Designing a minibinder against a bacterial cation transporter

Target, a bacterial cation transporter (possibly one domain of it): MDYQILHTTLGRFRIRVPDLSNNPHYARRLDWLVASLDFVTDVRINVQTGSLIIHYEASEVLSGTLLENIFTAIRQASITEIPHSYLLFER
Starting binder, a minibinder of 68 residues: LSVSEALDIIKRIARERGLSGREAYKLNHSMKKSGLISKEVALEVLFYLRAMRPEFPKSAEEAAEDAQ

This is the structural model for those sequences.
């Protein structure tokens, strides 16, 4: 699994996830998994650059758990089925 | 509240106050945390709001994020 944290600011992470490039099914699954995290307010994915951008409520997150949850979602997006209705969103 | 009811409330407030898409997402999150809507409702509302993103004003912060 080959991903790279590109940029961090309070309340936002940007991560390069190569599996996102030209993989719209993986991208939709990852989007759903990350958006389902309790502390996440929004997720944006750029499939051209393979970028995952996560906005979250920093006051709701204990140190260290955010990245663990995100990495778990990256791993699980390869195998996780999501509700059909979410497959109909953009891309 | 239902998905359509929550979405209508957020859309009305966003229109009245000129909220950006990100501010609308935060409002949805706040409604979830306060218990006004369930986690399942909030997730569905989030995806509808994201589909409507071109209808919201883009903040300078959002524009900078898109350029990164």
């Amino acid at each position: 699994m080959d991903y790279q944290i590109l940029h961090t600011t309070l309340g936002r992470f940007r991560i390069r996830v190569p599996d996102l490039s030209n993989n719209p099914h993986y991208a939709r699954r990852l989007d759903w998994l990350v958006a389902s995290l309790d502390f996440v307010t929004d997720v944006r994915i750029n499939v051209q650059t393979g970028s995952l951008i996560i906005h979250y409520e920093a006051s709701e997150v204990l140190s260290g758990t955010l990245l663990e949850n995100i990495f778990t979602a990256i791993r699980q997006a390869s195998i996780t089925e999501i509700p059909h209705s979410y497959l109909l969103f953009e891309r | 509240l239902s998905v359509s009811e929550a979405l209508d409330i957020i859309k009305r407030i966003a229109r009245e106050r000129g909220l950006s898409g990100r501010e609308a997402y935060k409002l949805n999150h706040s409604m979830k945390k306060s218990g006004l809507i369930s986690k399942e409702v909030a997730l569905e509302v989030l995806f509808y709001l994201r589909a409507m993103r071109p209808e919201f004003p883009k903040s300078a912060e959002e524009a900078a994020e898109d350029a990164q």

The binding site on the target mixes three kinds of surface. Acidic residues (Asp31, Asp38, Asp42, Glu57, Glu60) offer negative charge, Arg12, Arg14 and Arg44 offer positive charge, and Trp32, Ala35, Ser36 and Tyr86 form a less charged patch. The starting binder met them mainly with helices 2 and 3. Its Arg22, Tyr25 and His29 lay against target His55, Asp42 and Phe39 respectively, and its Leu43 and Phe47 covered the patch around Trp32. Its Lys39 and Arg50 paired with target aspartates, while Glu65 and Asp66, in helix 4, faced the target's arginines.

Every structure and every outcome described here was computed, not measured in a laboratory. Each variant was compared with the baseline, meaning the best design so far.

Variant 1. The substitution was Leu43Met, in helix 3. With it introduced, what we saw was looser predicted binding, so the baseline stayed as it was. Leu43 had packed against target Trp32, Ala35, Ser36 and Tyr86. The model could not place Met43 reliably, so the loss may reflect a less settled contact with that patch.

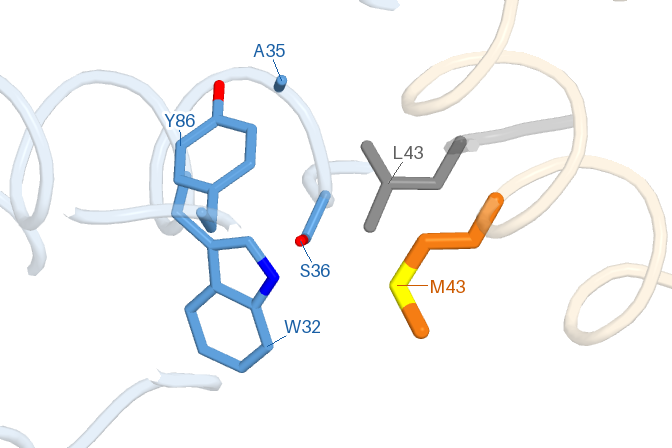
Close-up of Leu43Met near target Trp32, Ala35, Ser36 and Tyr86, with the old side chain gray, the new one orange and the target's residues blue. These views use one predicted model apiece and draw its polar contacts as dashes; the text counts only contacts that most of the models share.

Variant 2. The substitution was Tyr25Leu, in helix 2. Grafting it onto the baseline improved the predicted grip on the target, and Leu25 was carried forward. Both the old tyrosine and the new leucine packed against target Asp42, so the listed contacts do not explain the gain.

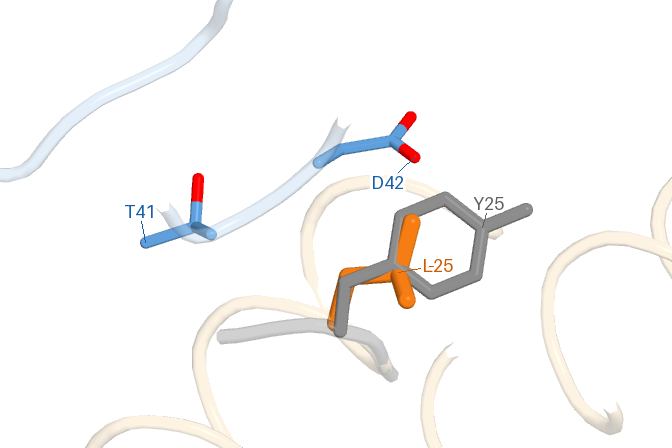
Close-up of Tyr25Leu beside target Thr41 and Asp42.

Variant 3. Three substitutions came together: Arg22Leu and His29Phe in helix 2, and Leu46Lys in helix 3. With all three adopted, the target was predicted to be held more tightly, and they joined the baseline. Leu22 kept the contact with target His55. Phe29 gave up a hydrogen bond to Glu60 but still packed on Phe39, Thr41 and Glu60, and added Glu57. Leu46 had made only slight contact, whereas the Lys46 side chain hydrogen-bonded to the backbone of target Ala35, Leu37 and Val40. Those new bonds may have helped, but the trial cannot divide the credit. Elsewhere, binder Lys33 switched its salt bridge from Asp38 to Glu60, and Leu43 lost its contacts with Trp32 and Ala35.

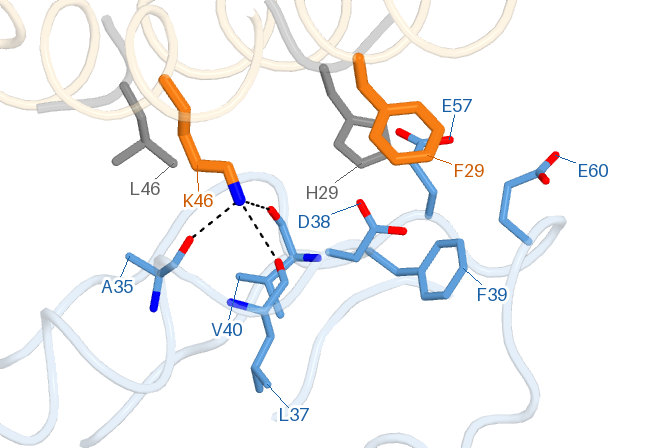
Close-up of His29Phe and Leu46Lys, with target Ala35, Leu37, Asp38, Phe39, Val40, Glu57 and Glu60.

Variant 4. Leu43Met was tried again, now on the altered baseline. When it was introduced, binding to the target was predicted to improve, and Met43 was kept. By this stage Leu43 touched only target Ser36, and Met43 touched the same residue. The contacts do not account for the gain, though the different surroundings may explain why the result differed from the first attempt.

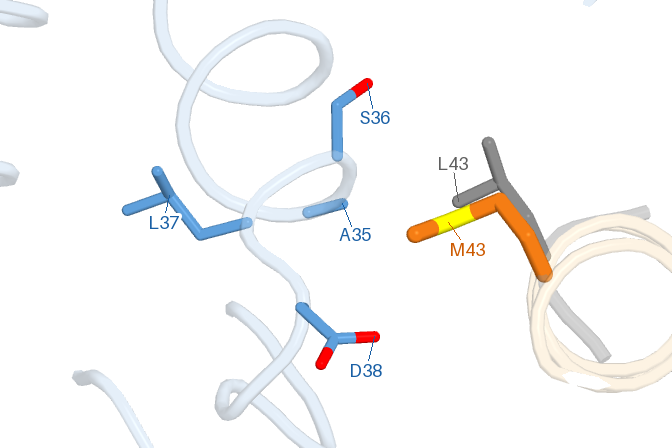
Close-up of Leu43Met near target Ala35, Ser36, Leu37 and Asp38.

Variant 5. The substitutions were Lys26Arg and Leu27Ile in helix 2, with Phe47Met in helix 3. This variant was predicted to lose a great deal of affinity, and the baseline was retained. Positions 26 and 27 had no steady target contact before or after. Phe47 had packed on target Trp32, Ala35, Ser36 and Phe89, while Met47 kept only Ala35 and Ser36. Losing contact with two aromatic residues probably contributed, although the substitutions were not separated.

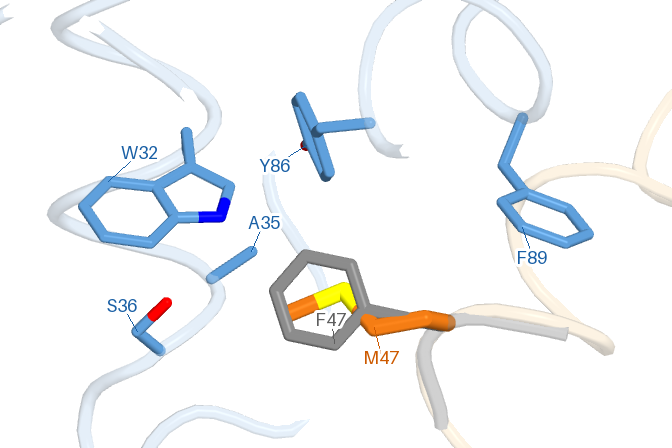
Close-up of Phe47Met near target Trp32, Ala35, Ser36, Tyr86 and Phe89.

Variant 6. Lys11Phe, in helix 1, was combined with Leu27Ile and Phe47Met. Our model suggested that this set severely hinders recognition of the target, so the baseline did not change. Neither position 11 nor position 27 steadily touched the target. Met47 again lost Trp32 and Phe89, a plausible part of the cause. Farther away, binder Glu65 no longer packed on Arg44, and the backbone hydrogen bonds from Asp66 to Asn46 and from Gln68 to Thr49 disappeared.

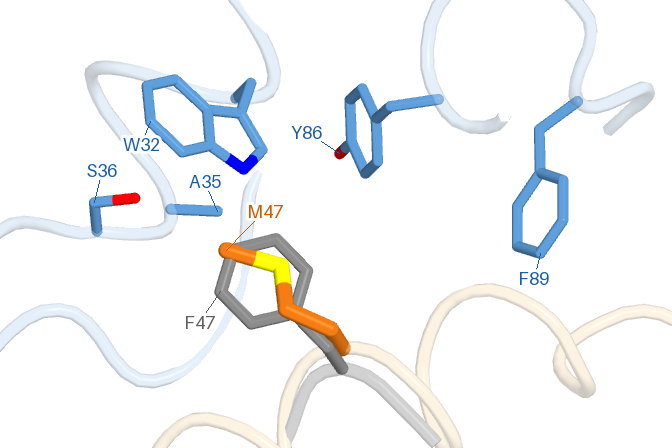
Close-up of Phe47Met, from the set with Lys11Phe, near target Trp32, Ala35, Ser36, Tyr86 and Phe89.

Variant 7. The substitutions were Leu25Met in helix 2, with Lys46Glu and Arg53Lys in helix 3. Introducing them gave much looser predicted binding, and they were dropped. Before, Leu25 packed on target Asp42, Lys46 hydrogen-bonded to the backbone of Ala35, Leu37 and Val40, and Arg53 paired with Asp42 while hydrogen-bonding to the backbone of Val43. None of the three new side chains could be placed with confidence. Reversing the charge at position 46 may have hurt, but the blame cannot be assigned.

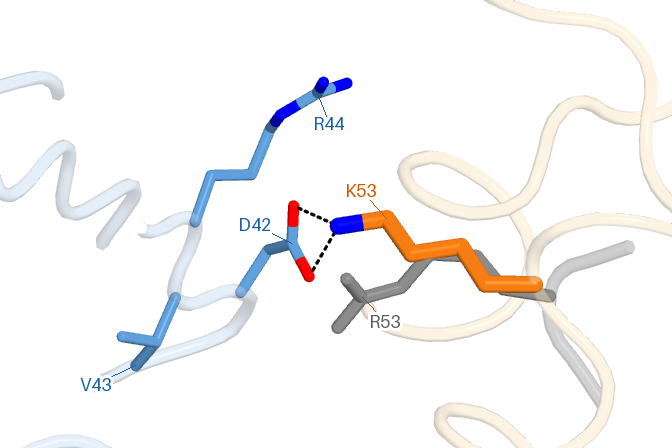
Close-up of Arg53Lys near target Asp42, Val43 and Arg44.

Variant 8. The substitutions were Lys33Arg in helix 2 and Glu65Pro in helix 4. Grafting the pair onto the baseline loosened its predicted grip on the target, and the baseline stood. Arg33 preserved both the packing and the salt bridge with target Glu60. Glu65 had formed salt bridges with Arg12 and Arg44 and a hydrogen bond with His55, but Pro65 made no steady contact. Proline has no charge to offer those arginines, which is the likelier source of the loss, though the pair was not split.

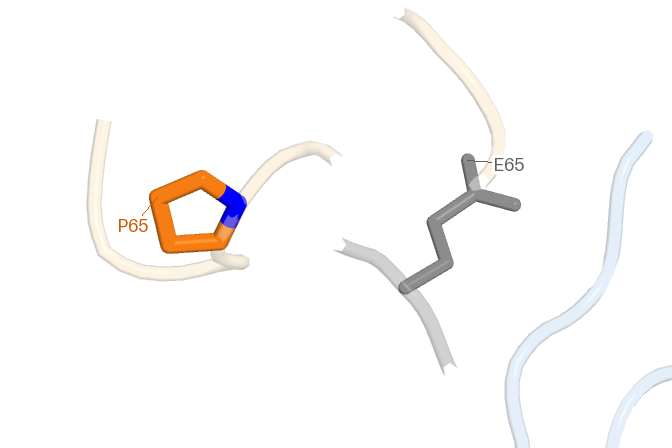
Close-up of Glu65Pro, with the old binder laid onto the new pose and no target residue close enough to be drawn.

Variant 9. The substitutions were Gly21Val and Lys32Arg, both in helix 2. With both adopted, the target was predicted to be held more tightly, and they entered the baseline. Val21 only grazed target Asp42, where Gly21 had made no steady contact. Arg32 kept the salt bridge with Asp38 but lost the hydrogen bond to that residue's backbone. Binder Lys39 also gained a salt bridge with Asp38, and this added opposite charge may have helped. The separate effects remain unknown.

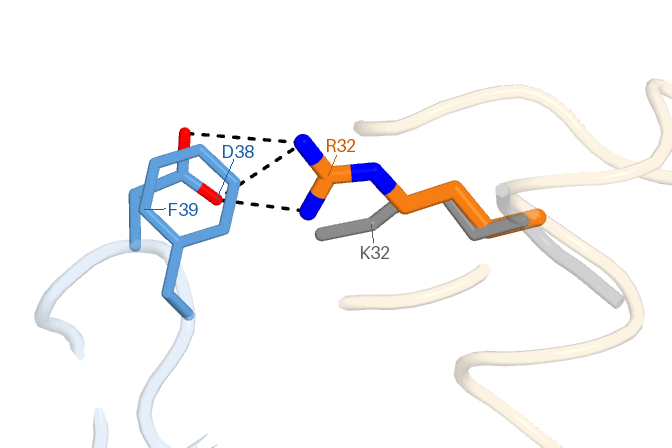
Close-up of Lys32Arg near target Asp38 and Phe39.

Variant 10. The substitution was Leu22Tyr, in helix 2. When it was introduced into the baseline, predicted binding was weakened, so Leu22 stayed. Both side chains packed on target His55, and the contacts give no reason for the difference.

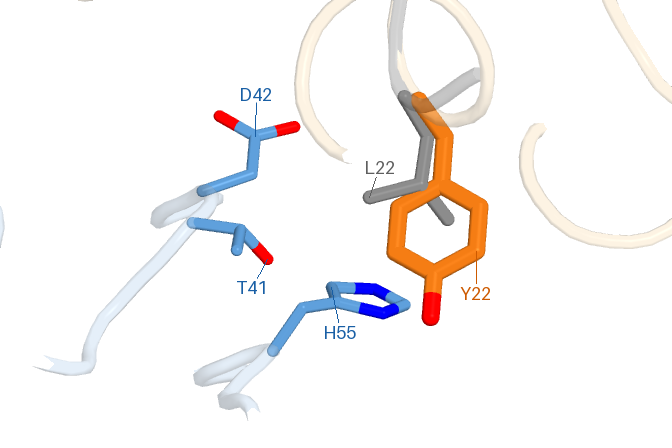
Close-up of Leu22Tyr near target Thr41, Asp42 and His55.

Variant 11. Phe29Tyr, in helix 2, was combined with Met43Lys and Phe47Met in helix 3. This variant was predicted to lose affinity, and the baseline was unchanged. Tyr29 kept target Glu57 and Glu60 but lost Phe39. Lys43 still packed on Ser36. Met47 held on to Ala35 and Ser36 but lost the aromatic residues Trp32 and Tyr86, which may have contributed, although three changes were made at once.

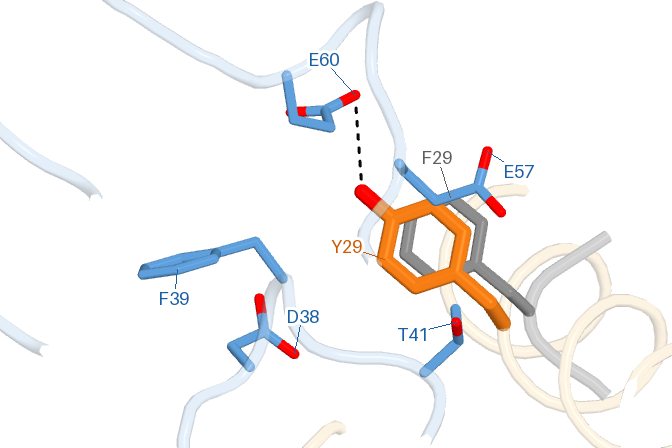
Close-up of Phe29Tyr near target Asp38, Phe39, Thr41, Glu57 and Glu60.

Variant 12. The substitution was Met43Asn, in helix 3. Our model suggested that it does not noticeably affect recognition of the target, and the baseline was kept. Met43 had packed on target Ser36, while Asn43 made no steady contact. That single contact therefore seems to matter little in the prediction.

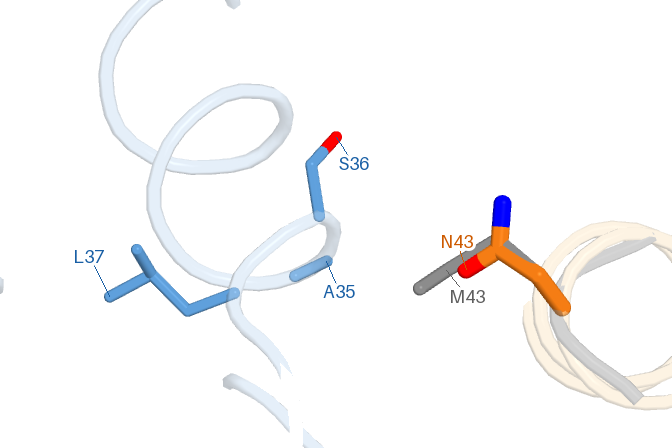
Close-up of Met43Asn near target Ala35, Ser36 and Leu37.

Variant 13. The substitution was Leu25His, in helix 2. Introducing it gave looser predicted binding, and Leu25 remained. His25 still packed on target Thr41 and Asp42, and its side chain added a hydrogen bond to the backbone of Thr41. Binder Arg53 also regained a hydrogen bond to the backbone of Val43. The contacts thus looked richer, and they do not explain the loss.

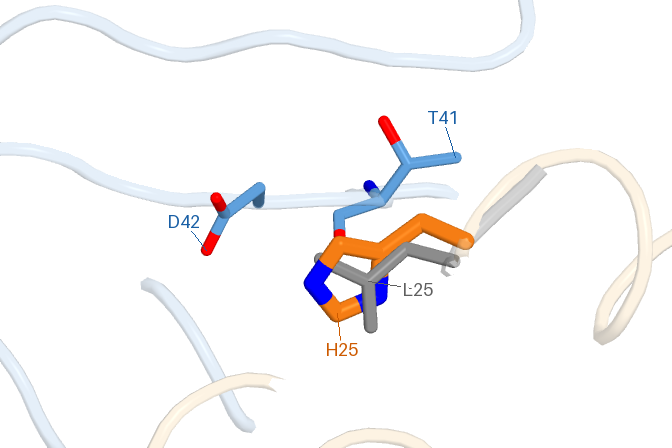
Close-up of Leu25His near target Thr41 and Asp42.

Variant 14. The substitution was Leu25Ile, at the same position. Grafting it onto the baseline greatly loosened the predicted grip on the target, and it was not adopted. Ile25 packed on the same Thr41 and Asp42. Isoleucine matches leucine in size and polarity, so a difference in shape may be involved, but the contacts do not show how.

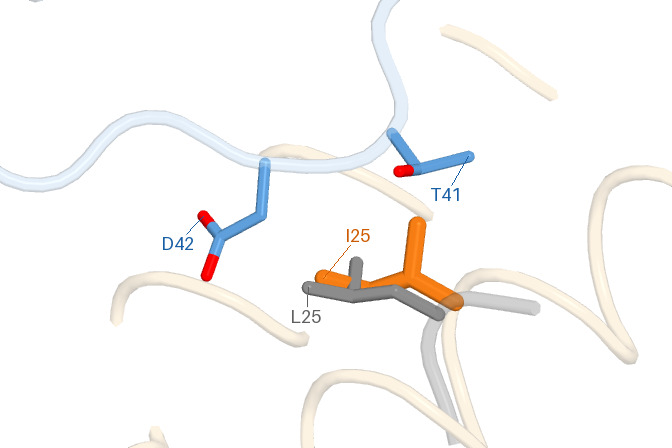
Close-up of Leu25Ile near target Thr41 and Asp42.

Variant 15. The substitution was Phe29Glu, in helix 2. With it adopted, the target was predicted to be held about equally tightly, and the baseline kept Phe29. Glu29 lost target Phe39 and sat near Glu57 and Glu60, which carry the same charge. Meanwhile binder Arg32 moved its salt bridge from Asp38 to Glu60, and Lys33 moved its own from Glu60 to Glu57. These shifted pairings may have offset the repulsion.

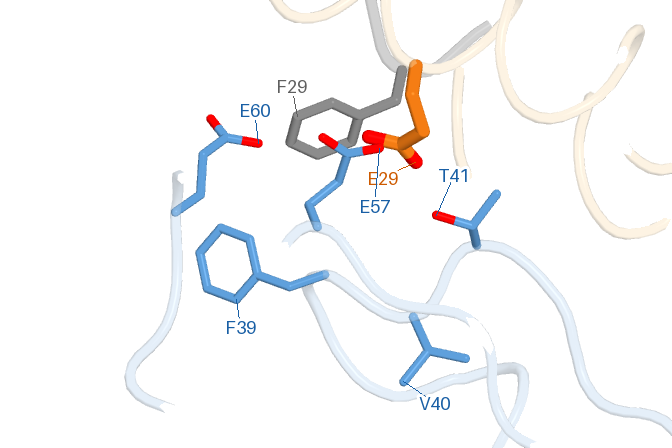
Close-up of Phe29Glu near target Phe39, Val40, Thr41, Glu57 and Glu60.

Variant 16. The substitution was Arg32Pro, in helix 2. When it was introduced into the baseline, predicted binding was greatly weakened, and Arg32 stayed. Arg32 had formed a salt bridge with target Asp38, while Pro32 could not be placed reliably. Losing the positive charge opposite Asp38 is a likely cause.

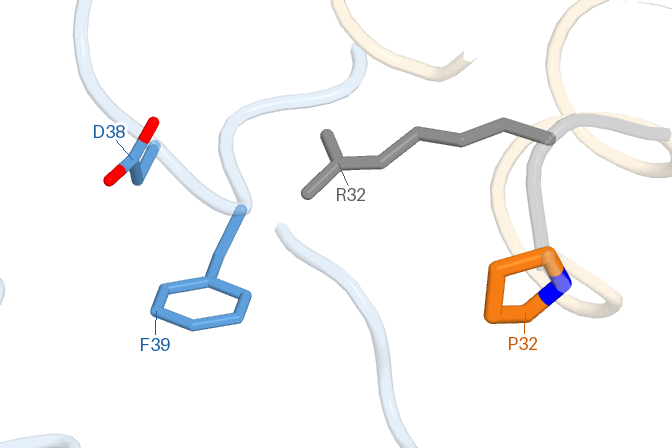
Close-up of Arg32Pro near target Asp38 and Phe39.

Variant 17. The substitution was Phe29Met, in helix 2. This variant was predicted to keep its affinity, more or less, and the baseline was left alone. Met29 still packed on target Phe39 and Glu57 but lost Glu60. Binder Lys33 moved its salt bridge from Glu60 to Glu57. Methionine is also nonpolar, which may be why it served about as well.

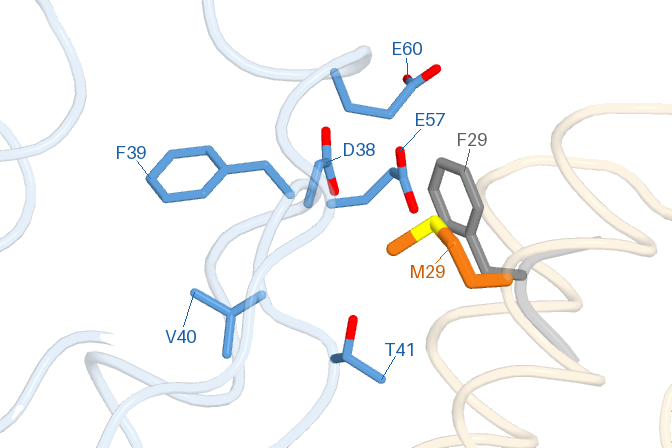
Close-up of Phe29Met near target Asp38, Phe39, Val40, Thr41, Glu57 and Glu60.

Variant 18. The substitutions were Leu22Asp and Lys33Leu, both in helix 2. Our model suggested that the pair severely hinders recognition of the target, and the baseline was retained. Asp22 lost the contact with target His55 and sat near Asp42, which has the same charge. Leu33 lost the packing and the salt bridge with Glu60. Both changes remove favorable charge or add unfavorable charge on an acidic surface, a probable cause that cannot be split between them.

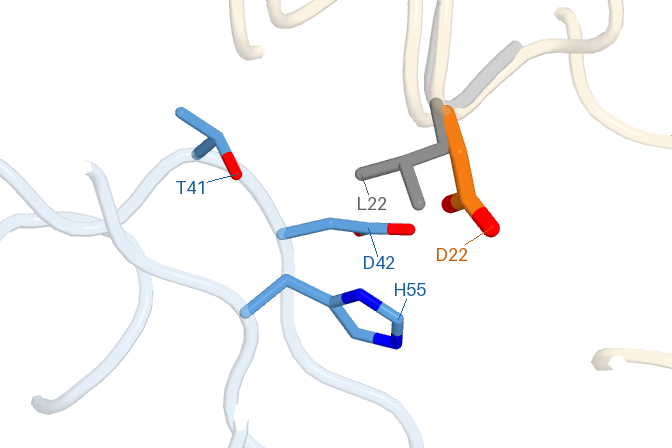
Close-up of Leu22Asp near target Thr41, Asp42 and His55.

The best design overall was therefore the one reached with variant 9. It carries Gly21Val, Arg22Leu, Tyr25Leu, His29Phe, Lys32Arg, Leu43Met and Leu46Lys, and its predicted binding was far better than that of the starting binder.

Final binder: LSVSEALDIIKRIARERGLSVLEALKLNFSMRKSGLISKEVAMEVKFYLRAMRPEFPKSAEEAAEDAQ

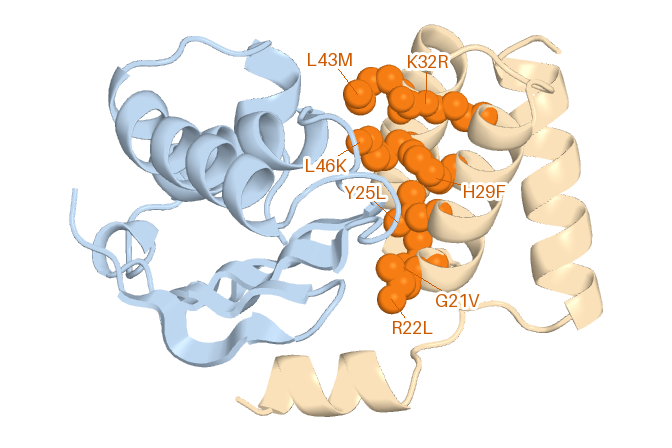
The whole final complex, with the target pale blue, the binder pale orange and the side chains that differ from the start shown as orange spheres.

What this target wants from a binder, according to the predictions, is positive charge facing its acidic residues. They favor arginine at binder position 32, opposite Asp38, and a positive residue at 33, opposite Glu60. Lysine at 46, which reaches the backbone of Ala35, Leu37 and Val40, also looks favorable, though it was only ever tested in combinations. Arg50 and Arg53 pair with target aspartates in the final model. Arg50 was never varied, and Arg53 was changed only within a losing set.

Nonpolar side chains are favored at three other places. Leucine at 25 outperformed tyrosine, histidine and isoleucine in single swaps, for reasons the contacts leave open. Leucine at 22 did better than tyrosine. Phenylalanine at 47 covers Trp32 and Tyr86, and each set that replaced it with methionine did worse, though never in isolation. Positions 29 and 43 look more forgiving: phenylalanine, methionine and glutamate were about level at 29, as were methionine and asparagine at 43.

In helix 4, acidic residues such as Glu65 and Asp66 suit the target's arginines. The predictions advise against proline at 32 and, less certainly, at 65, and against negative charge at 22 or 46, where the evidence comes only from combined changes.